# Designing a minibinder against FliW

The target is the flagellar assembly factor FliW from a Bacillota bacterium, and the binder is an 85-residue miniprotein. Every structure and binding effect here is computed; nothing has been measured.

Target sequence: MKIATKFFDVIEVDEKEFINFNHGIPGFEDFHQYIIKRYKDQSPFLVMQSIEKADLAFILIEMEQIVPGYSIDLDDSIVAELQLNKPEEAIVRVIVTLPEDVSKATVDLAAPIVINFKTGLAKQIILNNPMYSLKHPLFATENAKEAACTVIP

Starting design: MSHAEQVAELRRRLLERYGGSPYYFEVNIIRLPNGDEVEKFFLYVPDTPENREVRRIYEAFFRRRGFEPIPIDPRYLVFYRRRRQ

The binder's first strand pairs with FliW's backbone at I72 and L74 and packs against FliW's V92. Its second strand runs past FliW's E88, I91 and R38, while its first helix reaches FliW's E64. Each mutant is compared with the parent sequence, the best design so far. Mutations always refer to binder residues.

## 1. R31→G/K40→L

R31 pairs with the target's backbone, hydrogen-bonds to its S71 and forms a salt bridge with its D73. K40 hydrogen-bonds to the backbone of the target's E88 and A90. The mutant is predicted to bind much more weakly, and no reliable complex emerges. Neither replacement has a polar side chain to make these bonds, though their effects cannot be separated.

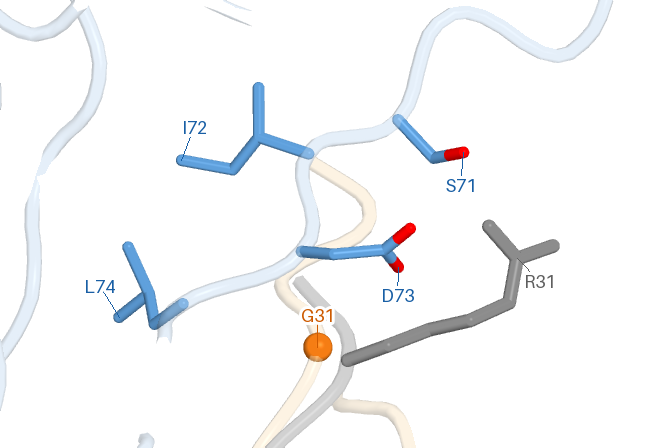
R31→G overlaid on the parent's pose near target S71, I72, D73 and L74, with the old side chain gray, the new one orange and target residues blue. Throughout, dashed lines are the polar contacts of just the one model drawn; the description keeps to bonds found in a majority of the models.

## 2. R11→E/V38→F

R11 forms a salt bridge with the target's E64, and V38 rests against the target's E88. Predicted binding is weaker, and the binder's placement is uncertain. Charge repulsion near E64 or crowding by the phenylalanine could be responsible.

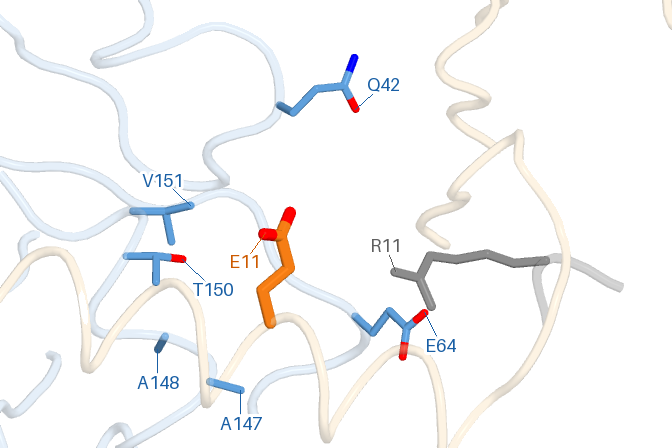
R11→E overlaid on the parent's pose near target Q42 and E64.

## 3. N28→H/Y44→F

N28 touches the target's V92 and hydrogen-bonds to its backbone. Y44 lies against the target's R38 and hydrogen-bonds to its D41. This pair is predicted to bind about as tightly as the parent. Histidine retains both V92 interactions, while phenylalanine keeps the R38 contact but loses the D41 bond, suggesting that the tyrosine hydroxyl is dispensable.

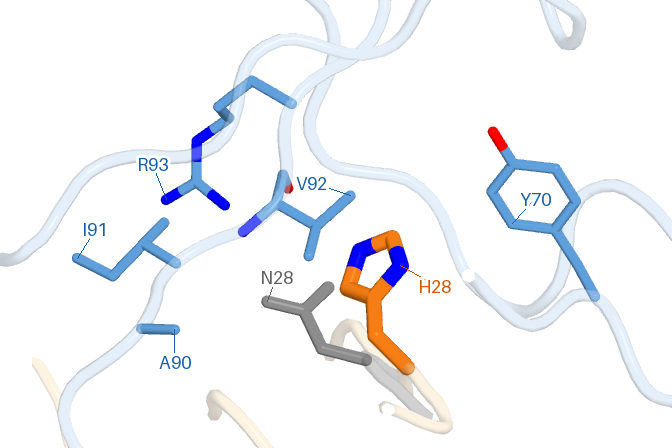
N28→H beside target Y70, A90, I91, V92 and R93.

## 4. R11→I

The helix arginine that pairs with the target's E64 now changes alone. The mutant is predicted to bind more weakly. It has no dependable pose, so contacts cannot tell us why.

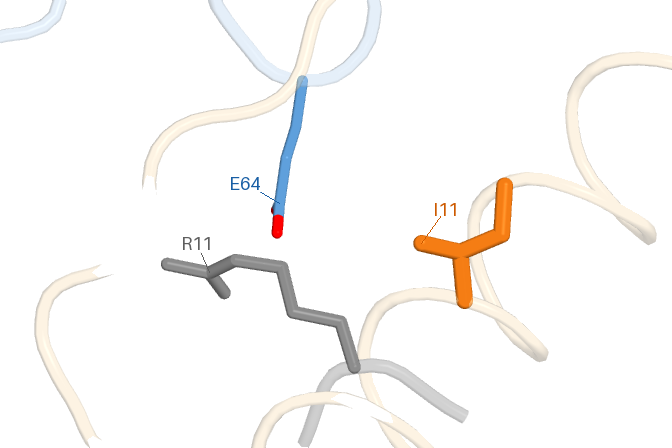
R11→I overlaid on the parent's pose beside target E64.

## 5. R11→T

A small polar residue replaces the same partner of the target's E64. Predicted binding is essentially unchanged. Threonine makes no lasting target contact, and the binder's Y44 loses its bond to the target's D41. The salt bridge therefore seems optional, and its loss alone is unlikely to explain the isoleucine result.

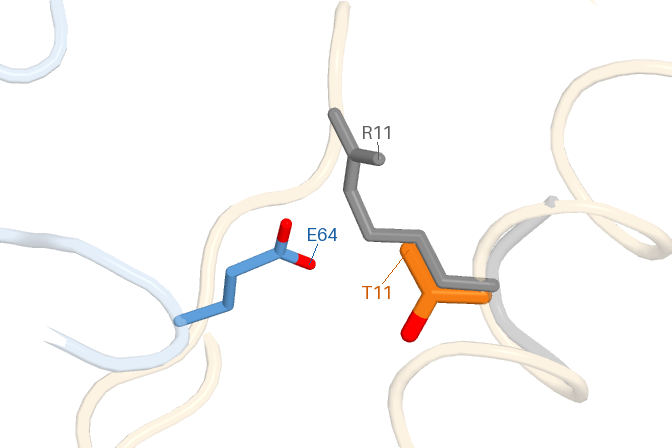
R11→T beside target E64.

## 6. R31→P/K40→I

R31 bonds to the target's S71–L74 stretch, and K40 to the backbone at its E88 and A90. Much weaker binding is predicted, with no well-defined complex. Proline lacks the backbone NH used in strand pairing, and isoleucine lacks lysine's amino group; either loss could matter.

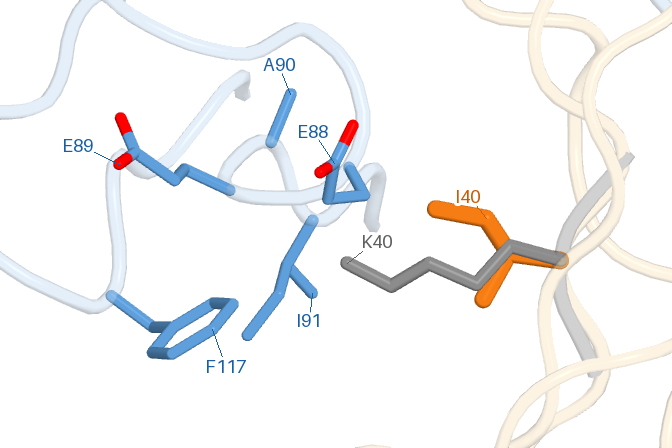
K40→I overlaid on the parent's pose near target E88, E89, A90, I91 and F117.

## 7. E26→Q

E26 lies against the target's E62 and forms a salt bridge with its R93. The mutant is predicted to bind much more tightly and becomes the parent sequence. Glutamine hydrogen-bonds to R93 and to the backbone of the target's V92. The binder's I29 gains a backbone bond to the target's Y70, although the binder's R11 loses its salt bridge and its N28 loses the bond to V92. A neutral amide probably suits this site because it can both donate and accept hydrogen bonds without placing a negative charge beside E62.

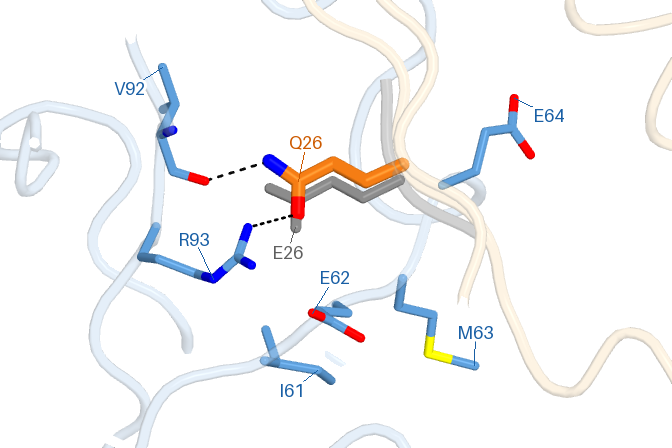
E26→Q among target E62, V92 and R93.

## 8. Y24→W

Y24, in a loop, rests on the target's S43 and P44. With tryptophan, the design is predicted to bind more weakly. The larger ring keeps those contacts and adds the target's Q42, while the binder's F42 loses touch with the target's R93. The extra bulk may shift the neighboring interface.

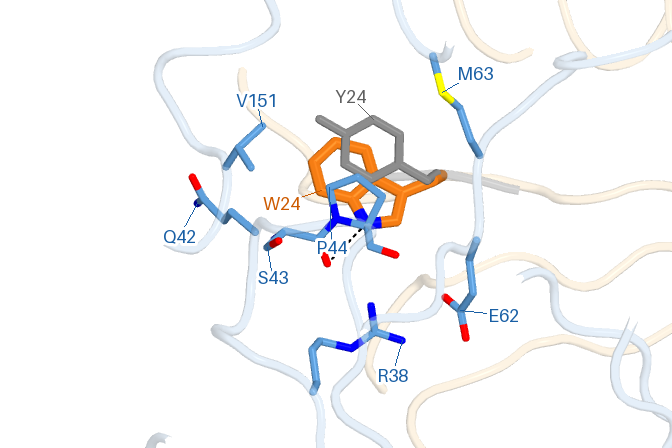
Y24→W near target Q42, S43 and P44.

## 9. Q26→R/E37→Q

Q26 hydrogen-bonds to the target's V92 and R93, while E37 only grazes the target's P87. Predicted binding falls sharply, and the pose is unresolved. A long, positive side chain beside R93 is a plausible cause, but E37→Q may contribute.

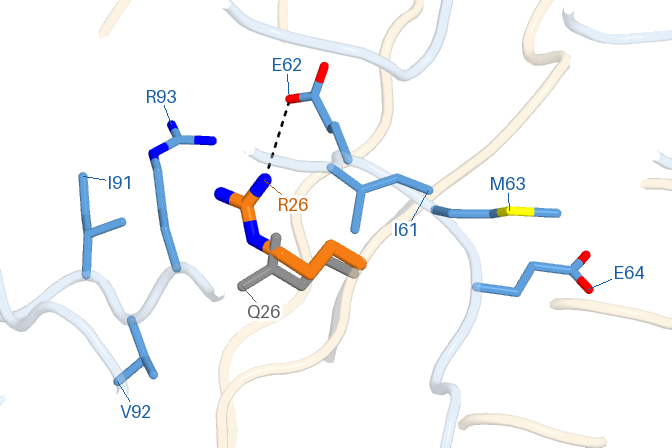
Q26→R near target E62, V92 and R93.

## 10. I29→L/I72→T

The binder's I29 pairs with the backbone of the target's Y70 and I72, and the binder's own I72 touches the target's F117. Together the mutations weaken predicted binding. Leucine still packs along the target's strand but loses the Y70 backbone bond, and threonine scarcely reaches F117. Poorer strand pairing, less hydrophobic contact or both may be responsible.

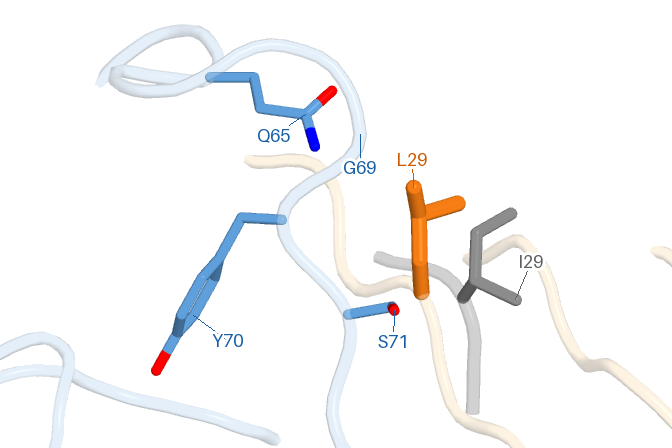
I29→L beside target Q65, G69, Y70 and S71.

## 11. Y23→W/K40→L

Y23 just brushes the target's D41, while K40 bonds to the backbone of the target's E88 and A90. The mutant is predicted to bind far more weakly and finds no convincing pose. Lysine's recurring loss makes position 40 a suspect, although it has not yet changed alone.

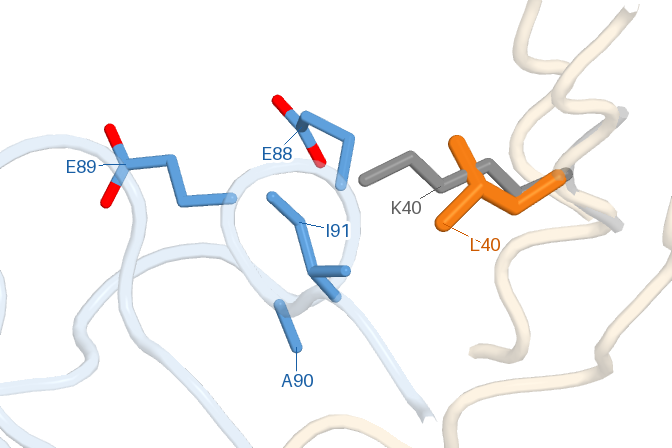
K40→L overlaid on the parent's pose near target E88, E89, A90 and I91.

## 12. Y44→G

Y44 covers the target's R38 and hydrogen-bonds to its D41. Removing the side chain gives much weaker predicted binding. Glycine hardly contacts R38, and the binder's Y76 also loses its hydrogen bond to that arginine. Since phenylalanine was tolerated in mutant 3, the ring appears to be what matters, perhaps by positioning R38 and supporting the binder's strand.

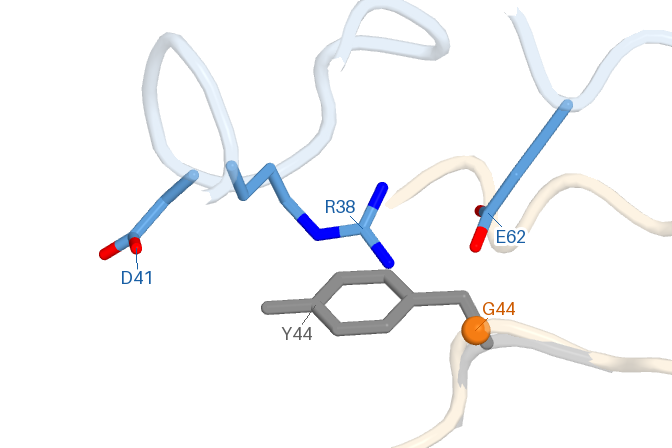
Y44→G near target R38, D41 and E62.

## 13. F25→L

F25 packs against the target's E64 and shares a backbone hydrogen bond with it. The leucine mutant is predicted to bind more weakly. It only skims the target's E62, E64 and Q65, and the backbone bond disappears. The broad aromatic ring probably helps seat this end of the strand.

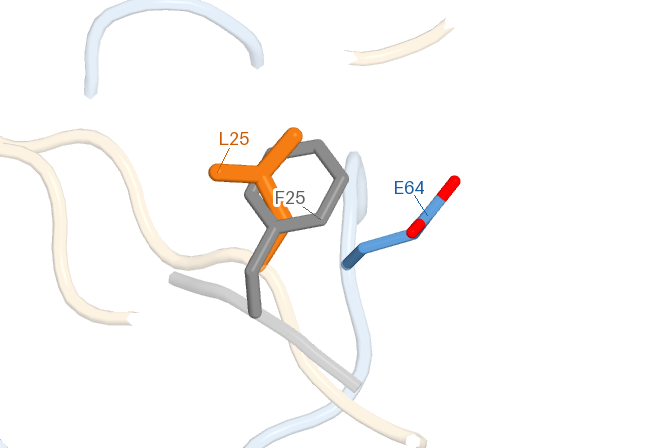
F25→L beside target E64.

## 14. Y24→E/V38→K

Y24 contacts the target's S43 and P44, and V38 contacts its P87 and E88. Binding is predicted to be much weaker, with no trustworthy pose. Both mutations put charge where an uncharged side chain meets a proline, which may be costly at either site.

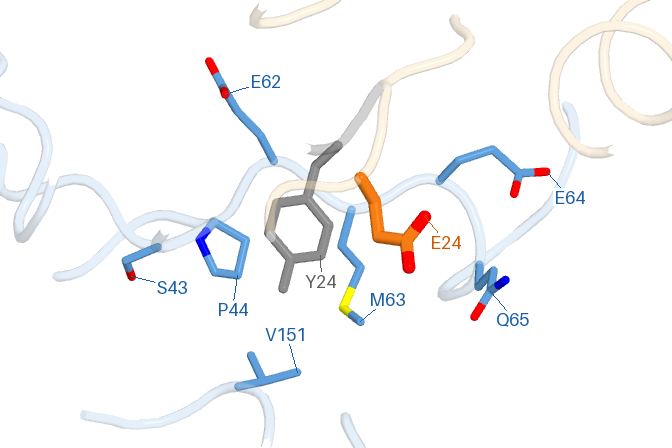
Y24→E overlaid on the parent's pose near target S43, P44, E62 and E64.

## 15. F42→M/G66→R

F42 lies against the target's I91 and R93, while G66 sits in a loop with no consistent target contact. This mutant is predicted to bind much more tightly and becomes the parent sequence. Methionine keeps the I91 contact but leaves R93, and the binder's I72 now reaches I91 too. R66 makes no persistent contact. Flexible methionine may allow better packing around I91, but an indirect effect of R66 cannot be excluded.

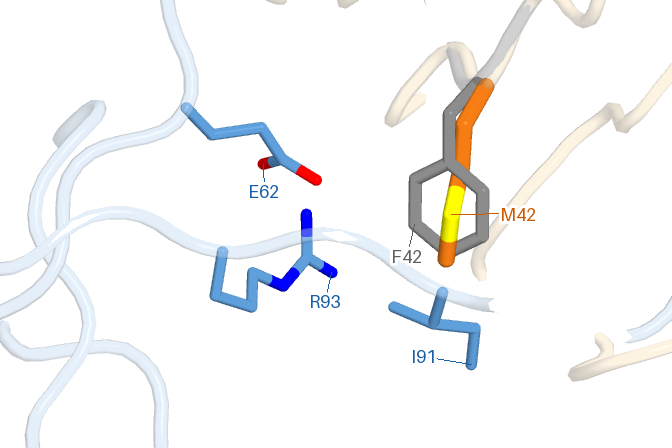
F42→M near target E62, I91 and R93.

## 16. K40→F

K40 still touches the target's E88 and bonds to the backbone there and at A90. Changed alone, it yields a design predicted to bind far more weakly, without a reliable pose. Every hydrophobic replacement tried here accompanies a large predicted loss, suggesting that the target's backbone carbonyls need lysine's amino group.

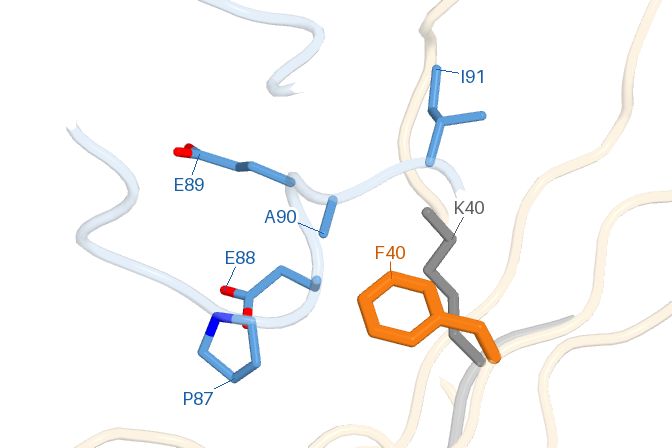
K40→F overlaid on the parent's pose near target P87, E88, E89, A90 and I91.

## What FliW wants from a binder

The best design is mutant 15, carrying E26→Q/F42→M/G66→R. It is predicted to bind much more tightly than the starting design, and its interface is modelled with confidence.

Final sequence: MSHAEQVAELRRRLLERYGGSPYYFQVNIIRLPNGDEVEKFMLYVPDTPENREVRRIYEAFFRRRRFEPIPIDPRYLVFYRRRRQ

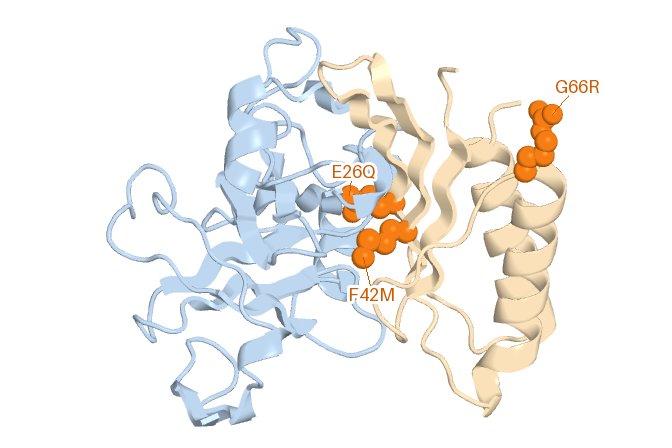
The final complex, with FliW pale blue, the binder pale orange and side chains that differ from the start shown as orange spheres.

The predictions favor a binder strand that pairs with FliW's backbone: F25 with the target's E64, I29 with its Y70 and I72, and R31 with its I72 and L74. The clearest side-chain preferences are a neutral amide at binder position 26, facing the target's V92 and R93; lysine at 40, reaching the backbone of its E88 and A90; and aromatic rings at 25 and 44, against its E64 and R38. Tyrosine is preferred to tryptophan at 24.

Evidence from paired mutations is less certain. It favors keeping R31, I29, V38 and I72 on the binder, and using methionine at 42 together with arginine at 66. The salt bridge from binder position 11 appears unnecessary, although not every replacement is tolerated.

The predictions argue against hydrophobic residues at binder position 40 and glycine at 44, and more tentatively against charge at 24 or 26 and glycine or proline at 31.